Designing a nanobody against a Lentzea acyl carrier protein

The target is an acyl carrier protein from Lentzea: MTTVPPPASDTVLAAVSESLLELLGLTELHPETELVDSGVLSSLAMVGLIAKLERRFDIRIGKDDLELTNFRTPLAITRLVSAKTAATSAG

The starting nanobody, numbered sequentially along its chain: QVQLVESGGGLVQAGGSLRLSCAASGFTGNIISSAWYRQAPGKEREWVAAINKSGSSTRYADSVKGRFTISRDNAKNTVYLQMNSLKPEDTAVYYCNVLELTSSGYLRGYWGQGTQVTVSA

Predicted complex (target, then binder):
């Protein structure tokens, strides 16, 4: 859980979720939807997602971040992005 | 019926200003975030700015920090983007986006139709 003063997670969750909805052609999703095990998030879609997130948040998602547990659900992706943006903001 | 109505786009000289508006109506769930995105020809839609429901948290893409300000008026259910010191690279279709959390716990994304912003040199 982050300690940033305003709750940045709402805006991050929203951006992550929109990226997923757009990429996957969906109109809705649950924040805990299994993306990887269900086959919904393919390897190619994951590459596209990473590129979107890096641009939208001005962050770097490196090889060490590419564990499937980080991409299992919209919430997991949100936590990864939030951690990356919090580190950037501290600079 | 859910509607997002954007306005305020147009043609402006470099260095000029525009204010975009996005009026939201018809939502039955909780709007957790409102955002502006933009898409230039031949590019992916990029996130520009976002604001949470209370207005206490705002976020900006690095390319617009210091020049653009996102704000909201919850009484009017309207989100604004004040764009100052506009540059030709800000030329794009600007889209309003709202993420709703339904009572069932699902996230739904909604988009406006877009408003064109053109910044001439």
């Amino acid at each position: 859980m982050t300690t940033v003063p305003p709750p940045a997670s709402d805006t991050v969750l929203a951006a992550v979720s929109e990226s997923l909805l757009e990429l996957l052609g969906l109109t809705e999703l649950h924040p805990e939807t299994e993306l990887v095990d269900s086959g919904v998030l393919s390897s190619l879609a994951m590459v596209g997602l990473i590129a979107k997130l890096e641009r939208r948040f001005d962050i770097r998602i490196g090889k060490d971040d590419l564990e499937l547990t980080n991409f299992r659900t919209p919430l997991a992706i949100t936590r990864l992005v939030s951690a990356k943006t919090a580190a950037t903001s501290a600079g | 019926q859910v509607q997002l109505v954007e306005s305020g786009g147009g043609l402006v000289q470099a260095g000029g200003s525009l204010r975009l508006s996005c009026a939201a109506s018809g939502f039955t769930g909780n709007i957790i975030s409102s955002a502006w995105y933009r898409q230039a020809p031949g590019k992916e839609r990029e996130w520009v700015a976002a604001i949470n429901k209370s207005g206490s948290s705002t976020r900006y893409a690095d390319s617009v920090k210091g020049r653009f300000t996102i704000s909201r008026d919850n009484a009017k259910n309207t989100v604004y983007l004040q764009m100052n010191s506009l540059k030709p690279e800000d030329t794009a279709v600007y889209y309003c986006n709202v993420l709703e959390l339904t009572s069932s716990g699902y996230l739904r994304g909604y988009w406006g139709q877009g408003t064109q912003v053109t910044v001439s040199a």

All structures and binding effects described here are computed, not measured.

Trial 1. Following L99V/G109N, the complex is predicted to bind far less well than the starting design, our first incumbent. In CDR3, binder Leu99 rests against target Ala14, Ser17 and Glu18, while Gly109 only grazes Glu18, Leu21 and Thr27. The variant cannot be placed reliably. Valine may fall short of the helix, or asparagine may fit poorly, but the pair hides which matters.

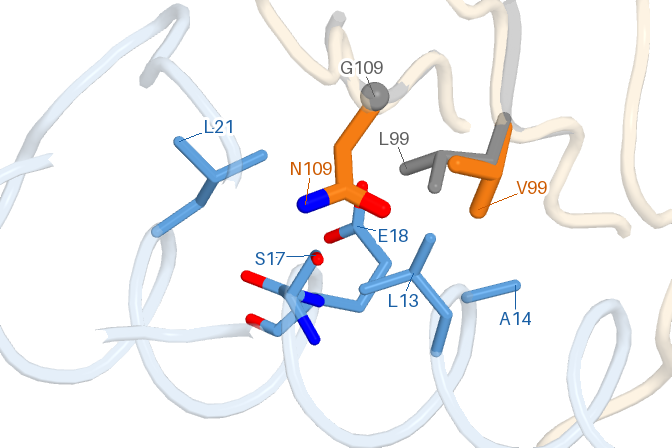
L99V/G109N near target Ala14, Ser17, Glu18 and Leu21, with old side chains gray, new ones orange and target residues blue. In every panel, a dashed line is a polar contact in that particular model; only those that persist from model to model count as bonds in the text.

Trial 2. Note that I32V is expected to weaken the complex greatly. Binder Ile32, in CDR1, only brushes target Asp10 and Leu13, yet removing a methyl group leaves no dependable binding arrangement. Such faint contacts do not explain the result.

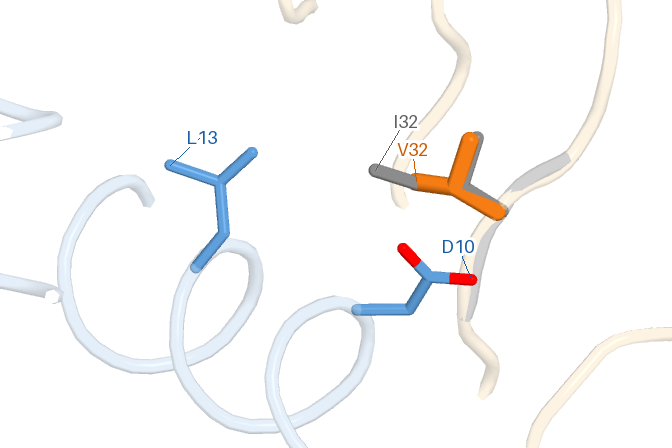
I32V beside target Asp10 and Leu13.

Trial 3. If the binder takes on S33Y/R108P, its engagement will likely be severely impaired. Binder Ser33 skims target Asp10, Thr11 and Ala14, and Arg108 forms a salt bridge with target Glu28. The variant's placement is uncertain. Proline removes the charge and constrains the CDR3 backbone, while tyrosine adds bulk to CDR1; either could be responsible.

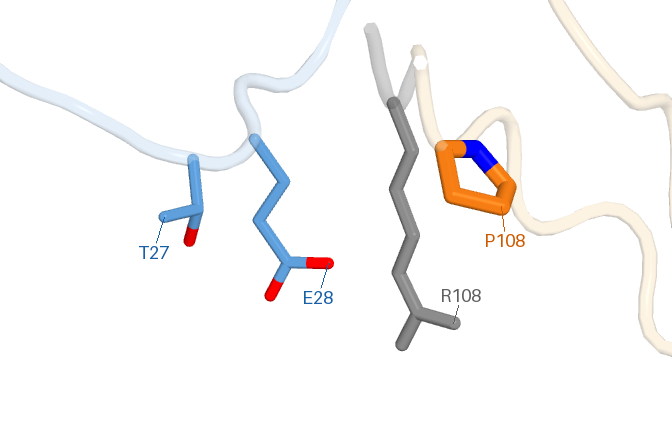
R108P beside target Thr27 and Glu28.

Trial 4. Computed against the incumbent, Y106R is strongly negative for binding. Binder Tyr106 lies along the target loop at Glu28, Leu29 and His30, and with arginine no convincing complex emerges. A positive charge near Glu28 looks attractive, but a flexible chain probably cannot replace the broad surface of the ring.

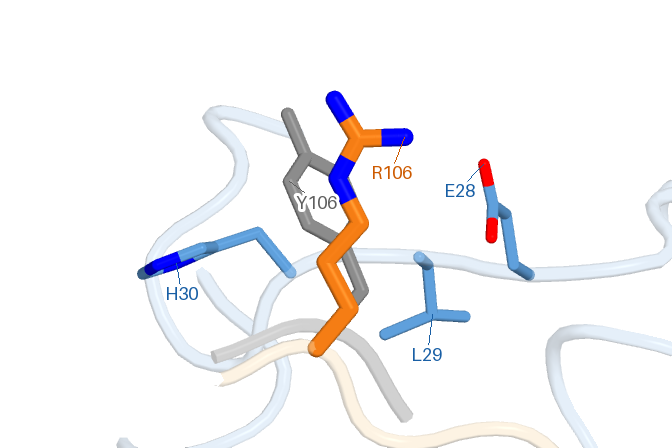
Y106R beside target Glu28, Leu29 and His30.

Trial 5. Following L99D/R108E, the complex shows sharply impaired predicted binding, and its geometry is unresolved. Binder Leu99 contacts target Glu18, and Arg108 pairs with target Glu28, so each mutation puts an acid beside an acid. Repulsion is a plausible cause, though the two effects cannot be separated.

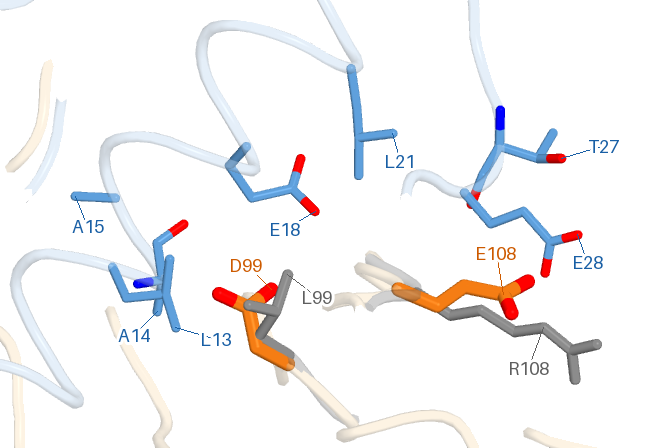
L99D/R108E near target Ala14, Glu18, Leu21 and Glu28.

Trial 6. S57R/L107I is expected to weaken the complex markedly. Binder Ser57, in CDR2, hardly reaches target Ala8. Binder Leu107 sits against target Leu13 and Pro31 and makes a backbone hydrogen bond with Leu29. The variant finds no reliable position. Isoleucine branches closer to the backbone and might disturb that fit, but the arginine could equally be the cause.

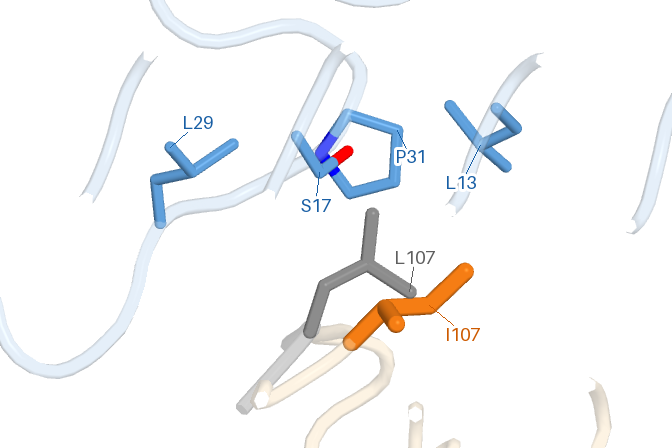
L107I among target Leu13, Ser17, Leu29 and Pro31.

Trial 7. If the binder takes on S57R alone, engagement will likely be greatly impaired. Serine's slight contact with target Ala8 gives way to an uncertain complex, perhaps because a long, charged side chain suits this proline-rich stretch poorly. Arginine is enough to account for the previous result, so L107I remains unjudged.

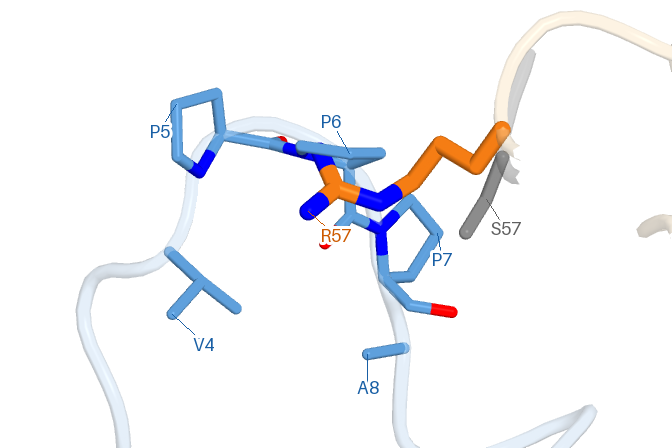
S57R near target Pro5, Pro6, Pro7 and Ala8.

Trial 8. Computed against the incumbent, S57F is strongly positive for binding. Where serine scarcely met the target, the new ring nestles against target Pro7, Thr11 and the target's own Phe57, probably burying nonpolar surface. The whole binder also shifts. Its Tyr37 gains contact with target Glu18 and Glu22, its Asn52 hydrogen-bonds to Thr11, and its Asp62 moves away from the like-charged target Asp58. In exchange, binder Leu99 loses Ser17 and Trp111 loses its hydrogen bond to Glu18. The S57F design becomes the incumbent.

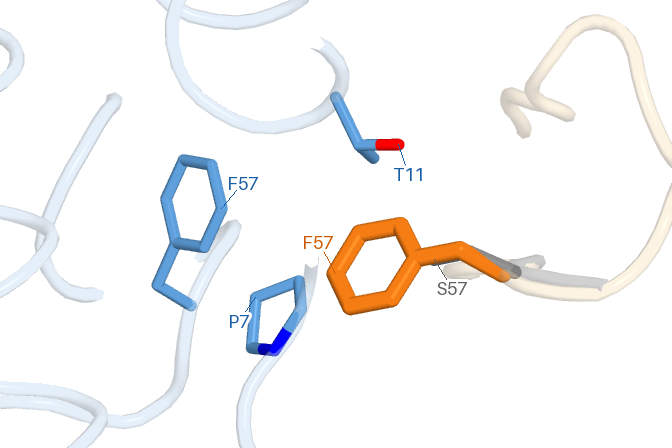
S57F with target Pro7, Thr11 and Phe57, the old binder laid onto the new pose.

Trial 9. Following F57Y, predicted binding is much poorer. The binder's phenylalanine meets target Pro7, Thr11 and Phe57, whereas the tyrosine variant has no trustworthy placement. The only addition is a hydroxyl, which suggests that this patch lacks either the room or a hydrogen-bonding partner for it. Phenylalanine stays.

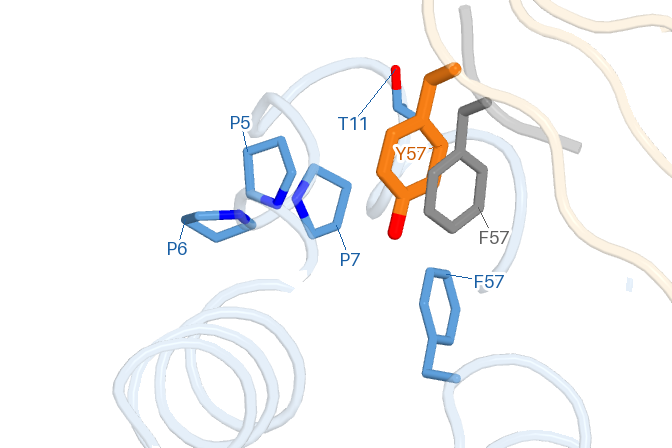
F57Y near target Pro6, Pro7, Thr11 and Phe57.

Trial 10. Note that L107Y is expected to strengthen the complex substantially. In the incumbent, binder Leu107 contacts target Leu13, Ser17, Leu29 and Pro31. Tyrosine trades the Leu29 packing for Ala14 while keeping the backbone hydrogen bond to Leu29, and binder Leu99 gains contact with Glu18. The larger ring may better fill the space between helix and loop. The incumbent now carries S57F/L107Y.

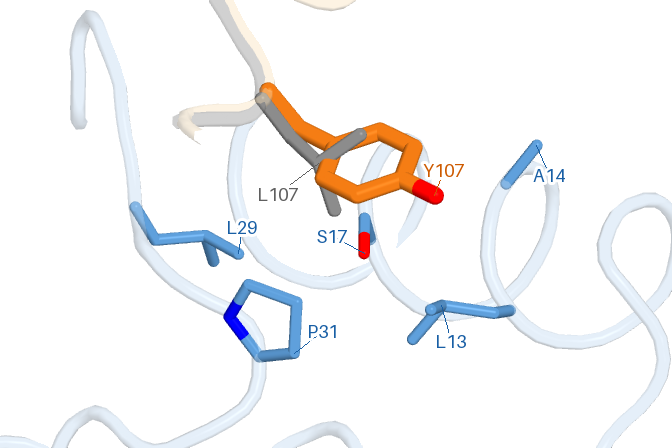
L107Y among target Leu13, Ala14, Ser17, Leu29 and Pro31.

Trial 11. If the binder takes on Y107T, engagement will likely be heavily impaired. Tyrosine spans target Leu13, Ala14, Ser17 and Pro31, but threonine yields no settled complex. It is shorter and more polar than leucine, and probably cannot cover the surface that both leucine and tyrosine reach.

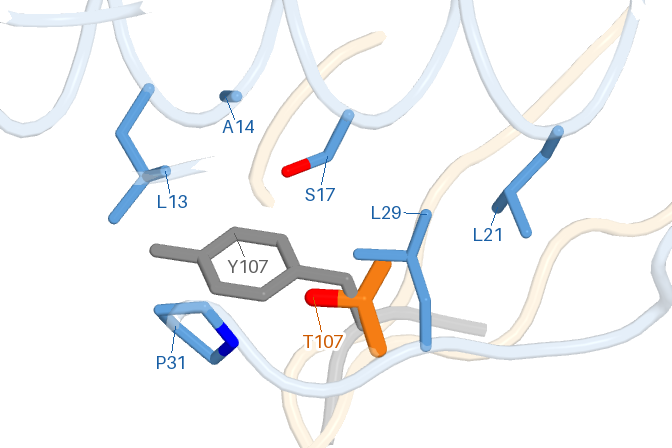
Y107T near target Leu13, Ala14, Ser17 and Pro31.

Trial 12. Computed against the incumbent, N97D is strongly negative for binding. Binder Asn97, in CDR3, hydrogen-bonded to target Glu18 at the start and now only grazes it. With aspartate the arrangement becomes uncertain. The shape hardly changes, so the likely problem is a negative charge beside Glu18 in place of a hydrogen-bond donor.

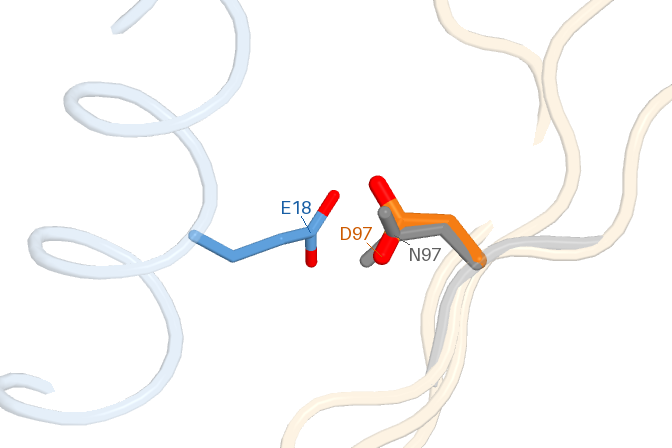
N97D beside target Glu18.

Trial 13. Following R108K, the complex shows essentially unchanged predicted binding. Lysine still lies against target Glu28 but lacks arginine's salt bridge. That particular bridge therefore seems dispensable, at least while a long, positive side chain remains. The incumbent keeps Arg108.

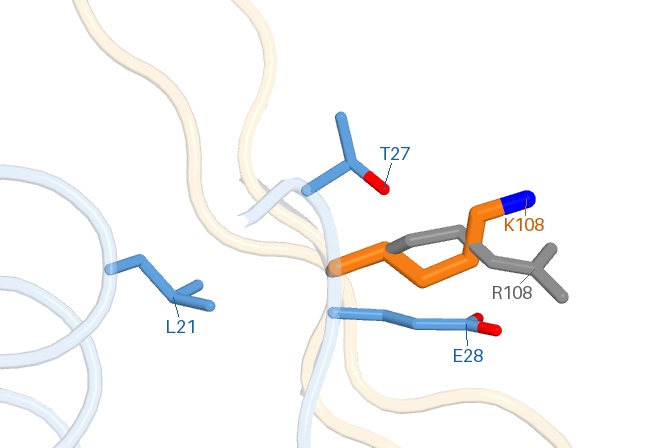
R108K near target Leu21, Thr27 and Glu28.

Trial 14. G105L is expected to weaken the complex considerably. Binder Gly105 makes only glancing contact with target His30 and Pro31, and the leucine variant cannot be positioned with confidence. The contacts say little about why. CDR3 may need a backbone shape here that favors glycine, or there may be no room for leucine.

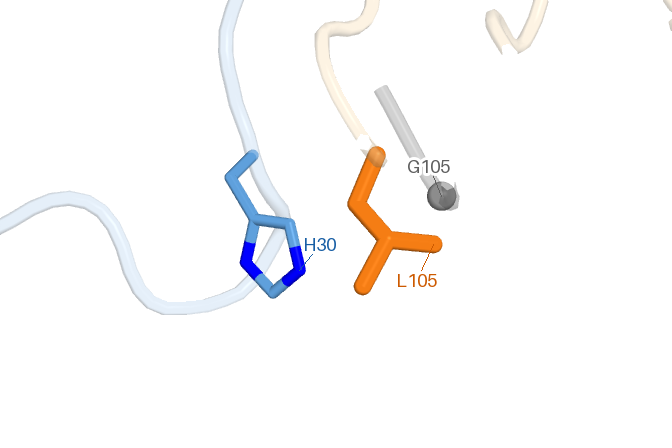
G105L beside target His30.

Trial 15. If the binder takes on S104P/Y107W, engagement will likely be much impaired. Binder Ser104 just brushes target His30, while Tyr107 lies against Leu13, Ala14, Ser17 and Pro31. No reliable complex emerges. Tryptophan may be too large, or proline may distort the loop, and neither is tested alone.

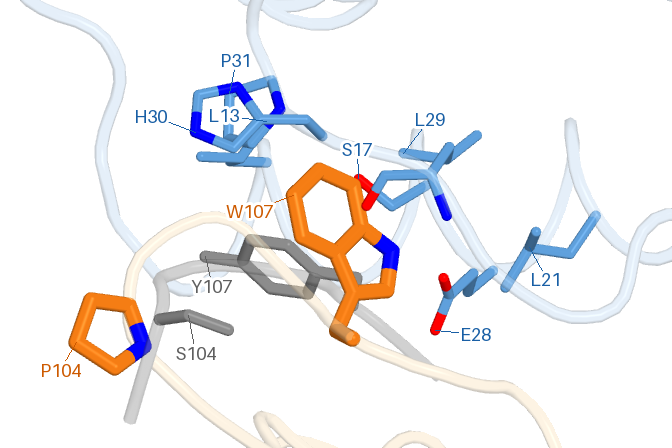
S104P/Y107W near target Leu13, Ser17, Leu29, His30 and Pro31.

Trial 16. Computed against the incumbent, S33Y/G109L is positive for binding. Binder Ser33 only skimmed target Ala14 and Glu18; tyrosine settles against both and against Ala15. Binder Leu109 keeps glycine's backbone hydrogen bond to target Thr27 and adds contact with Leu21 and Glu22. Binder Asn97 regains its hydrogen bond to Glu18, although Leu99 loses Glu18, Tyr106 loses Glu28 and Tyr107 loses Ala14. Both larger side chains plausibly cover more of the helix, but the credit belongs to the pair. S33Y also appeared in trial 3, so its partner there or the earlier background probably mattered. Both mutations join the incumbent.

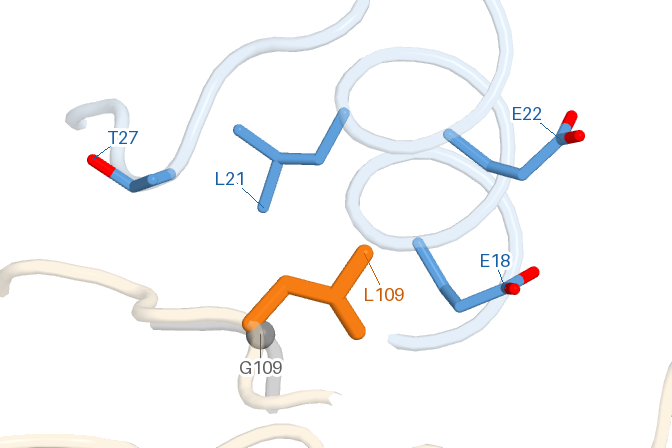
G109L near target Glu18, Leu21, Glu22 and Thr27.

Trial 17. Following Y107L, predicted binding is about the same. Leucine keeps tyrosine's contacts with target Leu13, Ser17 and Pro31 and the backbone hydrogen bond to Leu29, while binder Asn97 adds packing against Glu18. Tyrosine's large advantage in trial 10 thus seems to depend on context, perhaps because Tyr33 and Leu109 now help hold the helix. The incumbent keeps Tyr107.

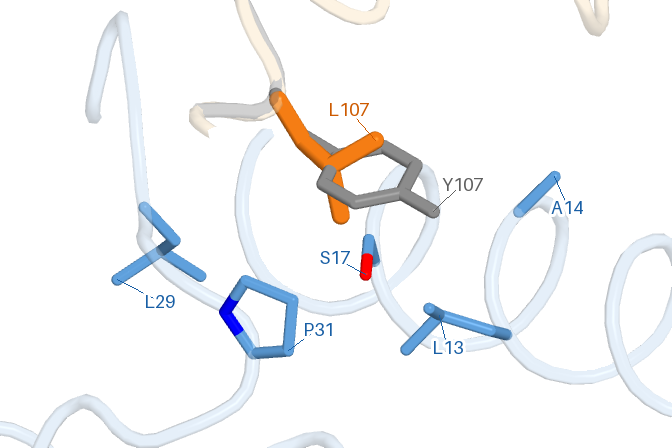
Y107L among target Leu13, Ala14, Ser17, Leu29 and Pro31.

Trial 18. Note that I32P is expected to leave the complex roughly unchanged. Proline touches target Ala14 just as isoleucine does. Binder Tyr33 gains a hydrogen bond to target Arg56, Leu99 recovers Glu18 and Tyr107 recovers Ala14, while Arg108 loses its packing against Glu28. These changes bring no net gain, so Ile32 stays. The contacts do not explain why proline is tolerated here when valine was not in the starting design.

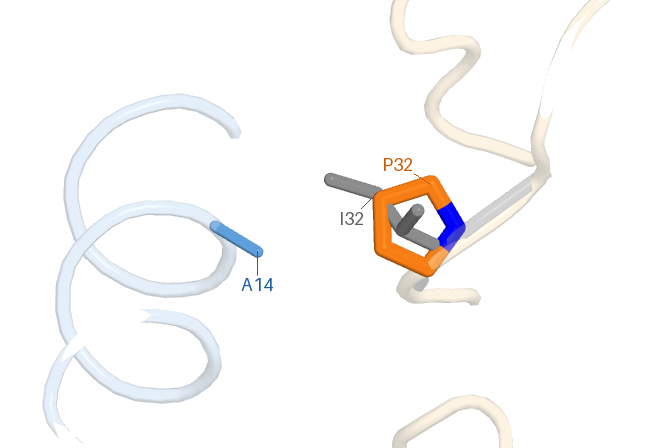
I32P beside target Ala14.

The best design overall comes from trial 16 and carries S33Y/S57F/L107Y/G109L. It is predicted to bind far better than the start, with a confidently modelled interface.

Its sequence is: QVQLVESGGGLVQAGGSLRLSCAASGFTGNIIYSAWYRQAPGKEREWVAAINKSGSFTRYADSVKGRFTISRDNAKNTVYLQMNSLKPEDTAVYYCNVLELTSSGYYRLYWGQGTQVTVSA

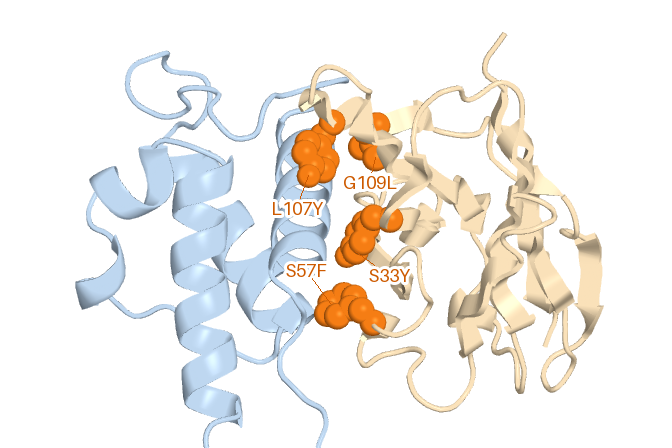
The final complex, with the target pale blue, the binder pale orange and side chains that differ from the start as orange spheres.

The predictions favor a binder that covers the target helix from Thr11 to Glu22 and grips the following loop. At binder position 57 they favor phenylalanine, against target Pro7, Thr11 and Phe57. Position 107 suits tyrosine or, in the final background, leucine, reaching target Leu13, Ser17 and Pro31. Binder Tyr33 and Leu109 are favored together along the helix, and Tyr106 supplies a ring against target Leu29 and His30. Backbone hydrogen bonds from binder positions 107 and 109 to target Leu29 and Thr27 secure CDR3 in the model.

The target's acids are best met by hydrogen-bond donors or positive side chains. Binder Asn97 and framework Tyr37 hydrogen-bond to Glu18, framework Arg45 pairs with Glu22, and arginine or lysine at 108 meets Glu28. Binder Trp47 and Arg59 also contact target Arg56, though no trial tests them.

The predictions argue against arginine or tyrosine at binder position 57, aspartate at 97, leucine at 105, arginine at 106, threonine at 107 and, in the starting background, valine at 32. Acids at 99 and 108 are disfavored as a pair. Overall, they favor well-fitted nonpolar and aromatic side chains, with negative charge kept away from the target's glutamates.